Biochemist: The surface this nanobody covers belongs to a flagellar protein from Oceanobacillus. The target's sequence, possibly just one domain, is MREIVRNCRLCQESMDNSPFMLCQTCLKESEQVWNFIKKNPFVSIKDISVATEVSFEKVERMINFGKERQQRVVNRE

The starting nanobody, numbered sequentially along its chain, is QVQLQESGGGLVQPGGSLRLSCAASGRISDIINMSWFRQAPGKEREFVAVAEEDGGSTFYADSVQGRFTVSRDDAKNTVYLQMNSLKPEDTAVYYCAIEVVLPGGSVEQYWGQGTQVTVSA

Predicted starting complex, target first:
């Protein structure tokens, strides 16, 4: 079929007909991780991984992904 | 808090052209992907085009390749779809979709409300 097929940048699972870089599972996990960080600043990746039950590697990728994108913002005001 | 505003739809004769716009507003740290989908009556929503992040690639559904052009203006947080050589088969509600990084680092995905494109006499 001529539908878009993308691989999620966090888990590498295929996503049919999605314009996004993250699948819905990884998107939901990302929300859990970032909500935990908001409530618990200065925690380690290991602490985040244990608390959210998201793998260490995936948490690391989520944080690096968000950090990289924030640094690319030219003008937010 | 992010809102999408679509515009540019309408009625056009076969062979005609339209240009769709979709502007994102709200506090956004980065826009990752900007894309267009469409849904014809009685059919499932289908991919049309995507403009990947700065300096990235564009991709098109086979049915629109060579006729449609997606572009983005990151200064205005806006994606465009230039539609040329329109056919009755292009009749659908067109939706923009974006994936963004918000202040704080979270990733969120937003869909527009849709704009009608009708290609017929």
């Amino acid at each position: 079929m001529r539908e878009i097929v993308r691989n999620c940048r966090l888990c590498q699972e295929s996503m049919d007909n999605s314009p996004f870089m993250l699948c819905q599972t990884c998107l939901k996990e990302s929300e859990q991780v970032w909500n935990f960080i908001k409530k618990n600043p200065f925690v380690s990746i290991k602490d985040i991984s244990v608390a959210t039950e998201v793998s260490f590697e995936k948490v690391e990728r989520m944080i690096n992904f968000g950090k990289e994108r924030q640094q690319r913002v030219v003008n937010r005001e | 808090q992010v809102q999408l505003q679509e515009s540019g739809g309408g009625l056009v004769q076969p062979g005609g052209s339209l240009r769709l716009s979709c502007a994102a507003s709200g506090r956004i740290s980065d826009i990752i992907n900007m894309s267009w989908f469409r849904q014809a009556p009685g059919k499932e929503r289908e991919f049309v085009a995507v403009a990947e992040e700065d300096g990235g690639s564009t991709f098109y559904a086979d049915s629109v390749q060579g006729r449609f052009t997606v572009s983005r203006d990151d200064a205005k947080n806006t994606v465009y779809l230039q539609m040329n050589s329109l056919k009755p088969e292009d009749t659908a509600v067109y939706y923009c979709a974006i994936e963004v990084v918000l202040p704080g680092g979270s990733v969120e995905q937003y869909w527009g409300q849709g704009t009608q494109v009708t290609v017929s006499a």

What does that surface look like?

Structural biologist: The target presents a loop running from Pro19 through Phe20 and Met21 to Leu22. Helices add Gln24, Leu27, Glu31 and Trp34, then Phe65, Arg69, Gln70 and Arg72, and the site extends to the N-terminal segment. All the structures and binding outcomes here come from computation, with nothing measured.

Biochemist: The starting design is our reference, and each candidate is compared with the best so far. What does Ile32→Met do? That CDR1 isoleucine rests against the target's Met21 and Phe65.

Structural biologist: Expected affinity is about the same, so the reference stays. Methionine reaches both partners, suggesting that another flexible, nonpolar side chain can fill the space. The binder's Gln109 loses its hydrogen bond to the backbone of the target's Leu22, with no evident net cost.

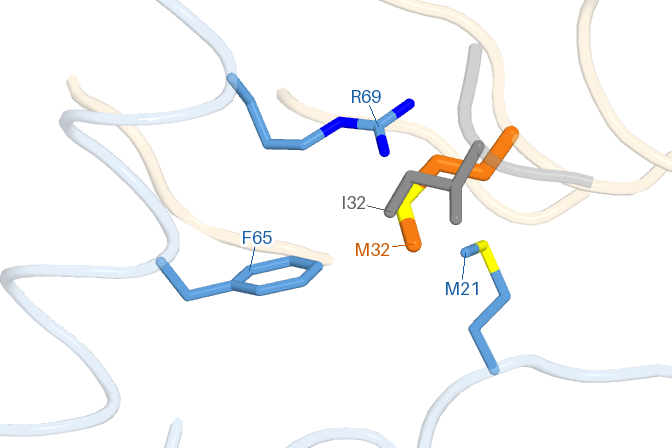
Ile32→Met beside the target's Met21, Phe65 and Arg69, with the old side chain gray, the new one orange and target residues blue. The close-ups each come from a single predicted structure, whose polar contacts are dashed; the description keeps to bonds found in a majority of the models.

Biochemist: And Ile32→His, facing that same methionine and phenylalanine?

Structural biologist: That is expected to reduce affinity, and we keep isoleucine. The complex cannot be placed reliably, but a rigid, polar ring probably suits these greasy neighbors poorly.

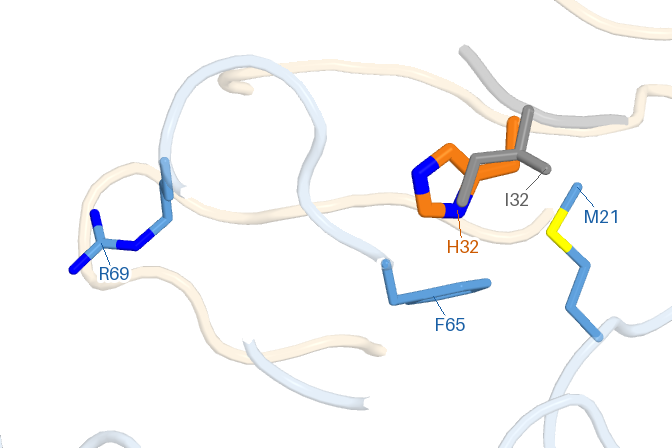
Ile32→His with the target's Met21, Phe65 and Arg69.

Biochemist: Take Glu53→Lys with Glu99→Met. In CDR2, Glu53 forms salt bridges with the target's Arg69 and Arg72. In CDR3, Glu99 lies against the target's Phe20 and Met21 and hydrogen-bonds to the backbone of Met21 and Leu22.

Structural biologist: The pair is expected to reduce affinity sharply and is dropped. No dependable binding geometry emerges. Lysine would bring positive charge toward arginines, and methionine cannot replace a carboxylate's hydrogen bonds, so either could be responsible.

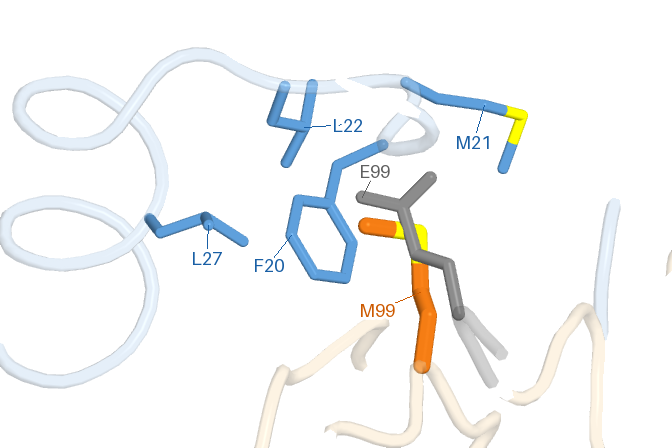
Glu99→Met with the target's Phe20, Met21, Leu22 and Leu27.

Biochemist: What about Gly104→Arg in CDR3, where the glycine only grazes the target's Trp34 and Gln70?

Structural biologist: Predicted affinity hardly moves, and glycine stays. Arginine gains a hydrogen bond to the target's Asn35, while the binder's Ser29 and Glu53 lose contacts with the target's Gln70 and Arg72, respectively. Those changes may cancel.

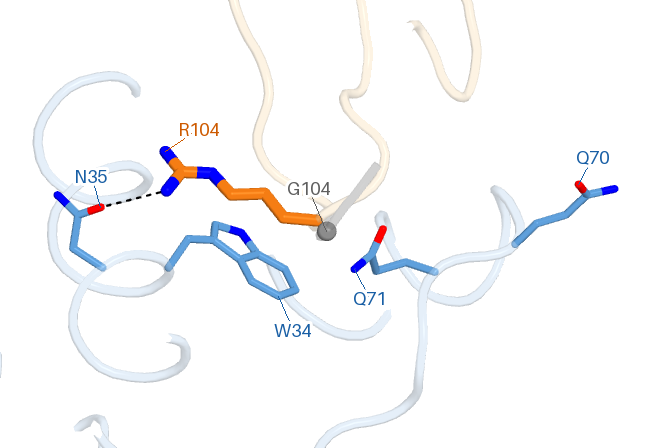
Gly104→Arg with the target's Trp34, Asn35, Gln70 and Gln71.

Biochemist: Suppose Glu99→Lys comes alone, replacing the glutamate that bonds to the backbone of the target's Met21 and Leu22.

Structural biologist: It is expected to reduce affinity greatly, so it goes no further. The docking becomes too uncertain to read. Backbone NH groups need an acceptor, which glutamate offers and lysine's positively charged tip does not; that is a likely explanation.

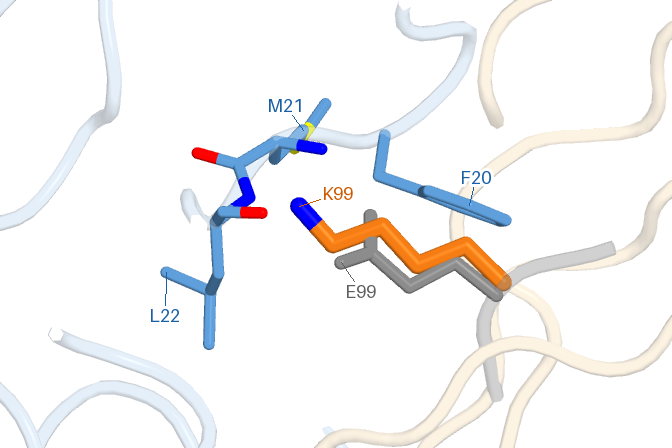
Glu99→Lys laid onto the reference's pose, with the target's Phe20, Met21 and Leu22.

Biochemist: How does Glu53→Tyr fare, given that glutamate's salt bridges to the target's Arg69 and Arg72?

Structural biologist: It is expected to leave affinity essentially unchanged, and the reference stands. Tyrosine merely brushes the arginines, and the binder's Asp30 also loses its bridge to Arg72. These ion pairs seem to contribute little, perhaps because water competes well for them.

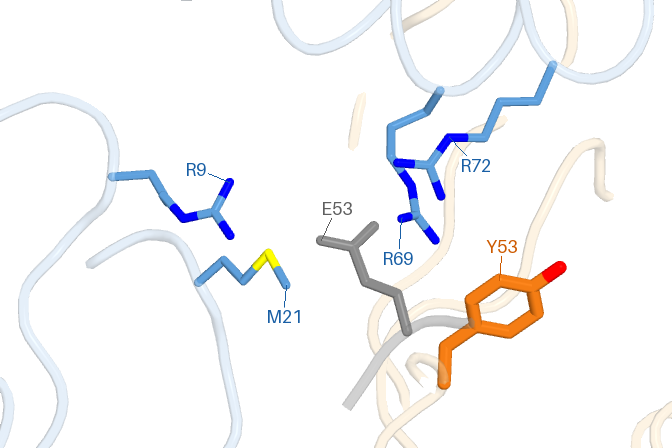
Glu53→Tyr with the target's Arg9, Met21, Arg69 and Arg72.

Biochemist: And Glu99→Gln? The glutamate meets the target's Phe20, Met21 and Leu22, and glutamine has nearly its shape.

Structural biologist: This mutation is expected to reduce affinity, though less drastically than lysine, and is not kept. There is no trustworthy arrangement to inspect. I infer that shape is insufficient: the target's backbone seems to prefer a charged group with two accepting oxygens over a neutral amide.

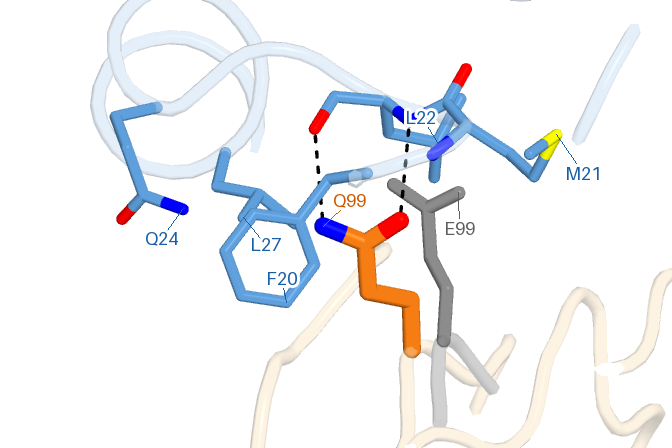
Glu99→Gln with the target's Phe20, Met21, Leu22, Gln24 and Leu27.

Biochemist: Consider Ser106→Pro with Glu108→Lys, both in CDR3. The serine sits against the target's Trp34, while the glutamate has no consistent partner.

Structural biologist: Together they are expected to enhance affinity, and this candidate becomes the reference. Proline keeps the Trp34 contact, and lysine forms a salt bridge with the target's Glu31. The framework's Phe37 and Phe47 also pick up the target's Phe20 and Pro19. Proline may stiffen the loop and present a nonpolar ring to the tryptophan, while lysine may turn repulsion into attraction, but their contributions cannot be separated.

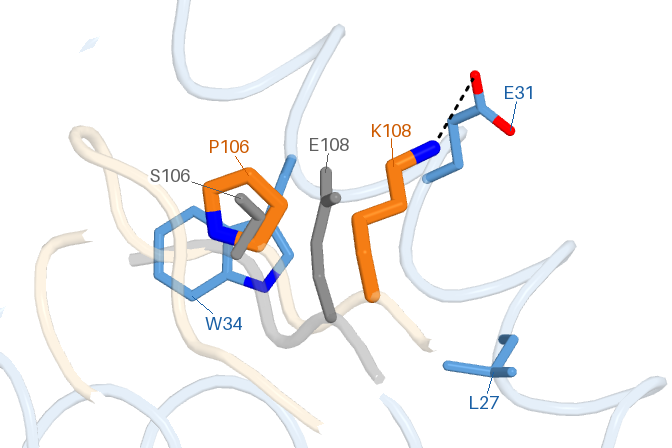
Ser106→Pro and Glu108→Lys with the target's Leu27, Glu31 and Trp34.

Biochemist: From that reference, what does Gln109→Asn do? This CDR3 glutamine contacts the target's Phe20 and Leu27, and hydrogen-bonds to Gln24 and the Leu22 backbone.

Structural biologist: The shorter side chain is expected to reduce affinity substantially, so glutamine remains. Asparagine still touches Phe20 and Leu27 but makes neither hydrogen bond. With one methylene fewer, its amide probably falls short.

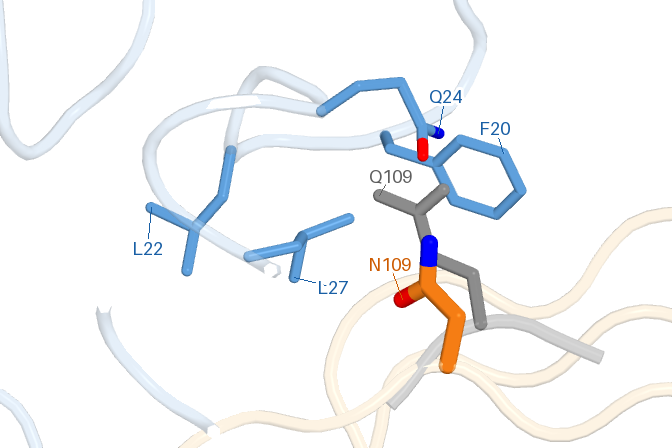
Gln109→Asn with the target's Phe20, Leu22, Gln24 and Leu27.

Biochemist: What of Ala97→Ser with Val107→Ile? At the base of CDR3, Ala97 touches the target's Phe20, and further along Val107 nestles against the target's Leu22 and Phe65.

Structural biologist: They are expected to reduce affinity steeply, and both are discarded. The prediction settles on no credible complex. A hydroxyl beside the phenyl ring could be unfavorable, or isoleucine could crowd a snug space; this candidate cannot tell us which.

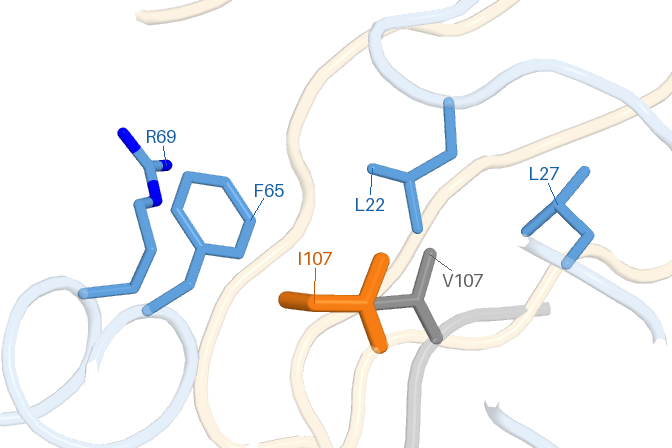
Val107→Ile with the target's Leu22, Leu27, Phe65 and Arg69.

Biochemist: Now Ile32→Leu with Gln109→His. In this reference, Ile32 touches the target's Met21, Phe65 and Arg69, and Gln109 has its packing and both hydrogen bonds.

Structural biologist: Little change in affinity is expected, so neither is adopted. Leucine keeps all of isoleucine's partners. Histidine stays against the target's Phe20 and Leu27 and bonds to Gln24, though not to the Leu22 backbone. Set beside asparagine, this suggests that reaching Gln24 matters more, although the accompanying leucine clouds the comparison.

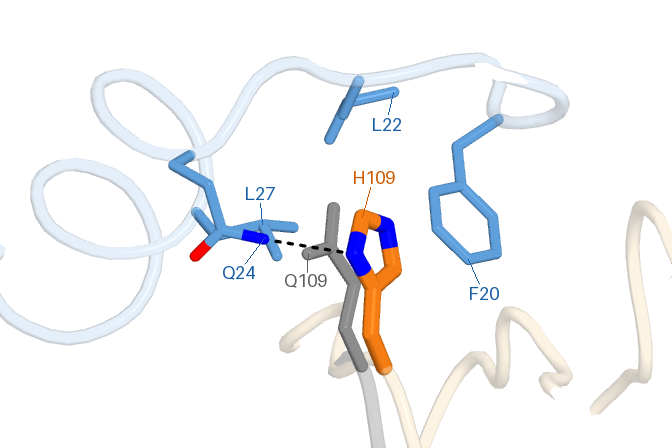
Gln109→His with the target's Phe20, Leu22, Gln24 and Leu27.

Biochemist: And Glu53→Asp? Here the glutamate pairs with the target's Arg69.

Structural biologist: Affinity is expected to hold steady, and we stay with glutamate. Aspartate makes the same salt bridge despite being shorter. Since tyrosine is tolerated too, the position seems fairly permissive.

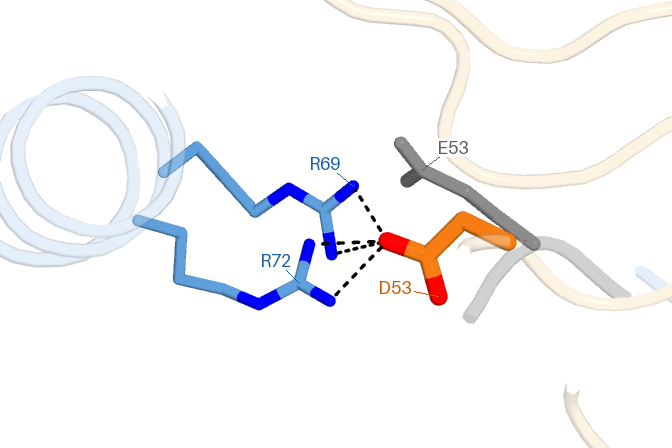
Glu53→Asp with the target's Arg69 and Arg72.

Biochemist: How about Asp54→Tyr with Gln109→Phe? The CDR2 aspartate has no regular contact, whereas the glutamine meets the target's Phe20, Leu22, Gln24 and Leu27.

Structural biologist: This combination is expected to reduce affinity markedly and is set aside. Its placement on the target is unresolved. Phenylalanine's side chain cannot hydrogen-bond to the target's Gln24, which fits the earlier pattern, but the tyrosine could contribute as well.

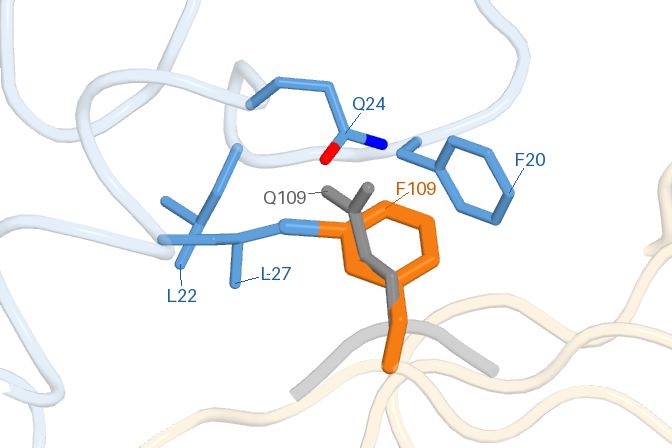
Gln109→Phe with the target's Phe20, Leu22, Gln24 and Leu27.

Biochemist: Take Val101→Ile with Gly105→Ser in CDR3. The valine leans on the target's Arg69, and the glycine skims Trp34.

Structural biologist: The two are expected to reduce affinity, leaving the reference as it is. Isoleucine keeps the Arg69 contact, serine finds no lasting partner, and the binder's Ile32 loses touch with Arg69. The loop may have shifted, though either mutation could cause that.

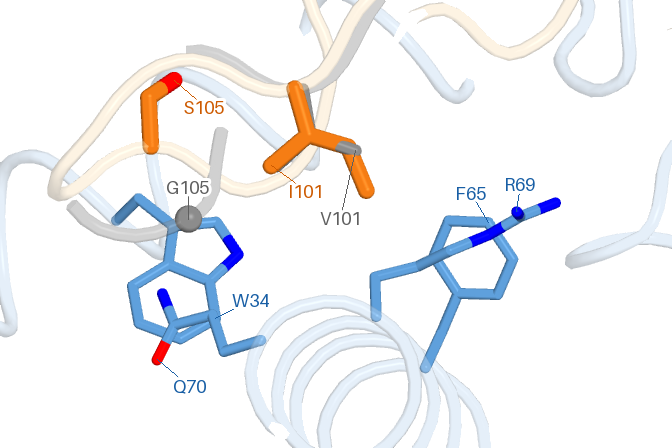
Val101→Ile and Gly105→Ser with the target's Trp34, Phe65, Arg69 and Gln70.

Biochemist: What does Gly105→Ser do by itself, at that light contact with the target's Trp34?

Structural biologist: Alone, it is also expected to reduce affinity, so glycine stays. Yet serine now lies against the target's Trp34 and Gly66, and the binder's Asp54 gains a salt bridge to the target's Arg72. The contacts don't explain the loss. Perhaps this turn needs backbone angles that glycine adopts most easily.

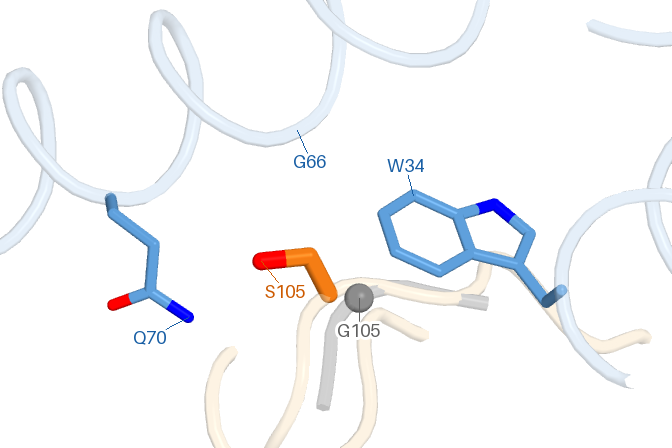
Gly105→Ser with the target's Trp34, Gly66 and Gln70.

Biochemist: And Ser29→Phe in CDR1? In the reference, the serine scarcely reaches the target's Gln70.

Structural biologist: It is expected to enhance affinity greatly, making this candidate the new reference. The ring settles against the target's Gln70 and Val73, and the binder's neighboring Asp30 gains a salt bridge with the target's Arg76. Phenylalanine probably buries helix surface that serine is too small to cover, and may help position CDR1.

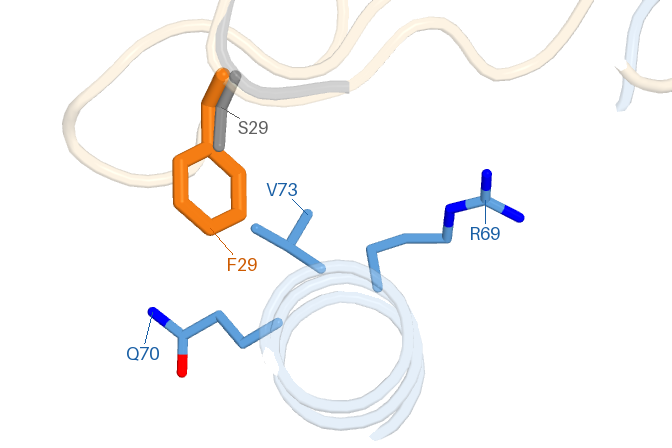
Ser29→Phe with the target's Arg69, Gln70 and Val73.

Biochemist: With Phe29 present, what happens to Glu99→Lys? The glutamate still touches the target's Phe20 and bonds to the Met21 and Leu22 backbone.

Structural biologist: Again it is expected to reduce affinity severely, and glutamate is retained. No convincing binding mode appears. The added CDR1 contacts apparently cannot make up for losing that backbone recognition.

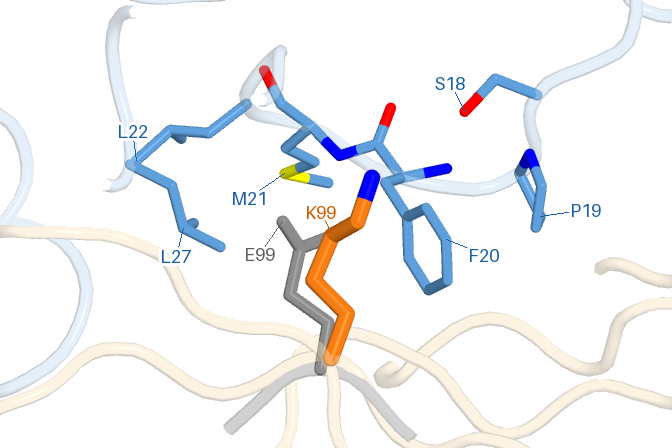
Glu99→Lys laid onto the reference's pose, with target residues including Pro19, Phe20, Met21 and Leu22.

Biochemist: And Ile32→His with Gly105→Ala? The isoleucine contacts the target's Met21, Phe65 and Arg69, and the glycine lightly touches Trp34.

Structural biologist: These are expected to reduce affinity by a wide margin, so the reference holds. Histidine has no stable contact, alanine only brushes Trp34, and the binder's Phe29 loses the target's Gln70 and Val73. CDR1 seems to come away from the helix. That fits histidine's earlier result, but alanine may share responsibility.

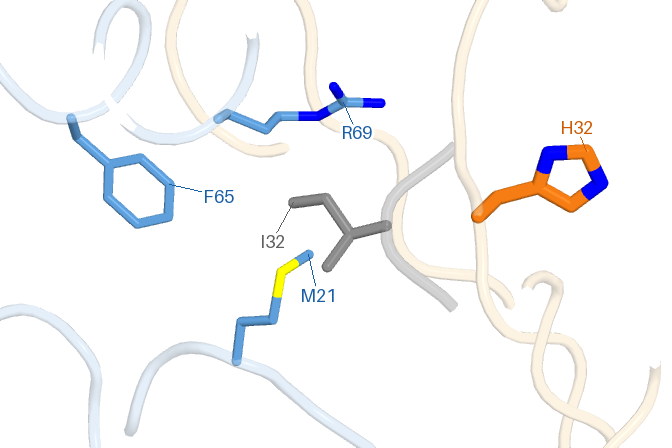
Ile32→His with the target's Met21, Phe65 and Arg69.

Biochemist: Which design is best overall?

Structural biologist: The one carrying Ser29→Phe, Ser106→Pro and Glu108→Lys. These are expected to enhance affinity greatly over the start, although the modelled interface is only moderately confident. Its sequence is QVQLQESGGGLVQPGGSLRLSCAASGRIFDIINMSWFRQAPGKEREFVAVAEEDGGSTFYADSVQGRFTVSRDDAKNTVYLQMNSLKPEDTAVYYCAIEVVLPGGPVKQYWGQGTQVTVSA

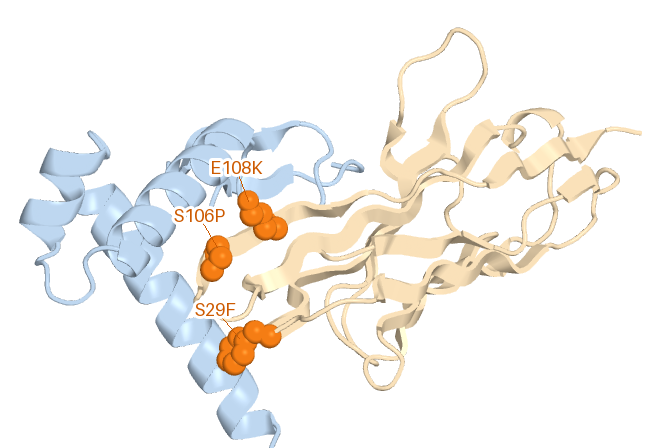
The whole final complex, with the target pale blue, the binder pale orange and side chains that differ from the start as orange spheres.

Biochemist: So what does this target want from a binder?

Structural biologist: The predictions favor a close fit around the target's Pro19 to Leu22 loop. The binder's Glu99 supplies a carboxylate to that backbone, and position 109 needs a polar side chain long enough to reach the target's Gln24. Binder position 32 suits an aliphatic residue or methionine against the target's Met21 and Phe65. Around these, the predictions favor phenylalanine at binder position 29, over the target's Gln70 and Val73, and the pairing of Pro106 and Lys108 facing the target's Trp34 and Glu31.

They disfavor lysine or glutamine at binder position 99, histidine at 32, asparagine at 109 and serine in place of Gly105. Ala97 and Val107 are safest left alone, since changing both is costly. Positions 53 and 104 show some latitude, but an extra contact does not by itself mean better predicted affinity.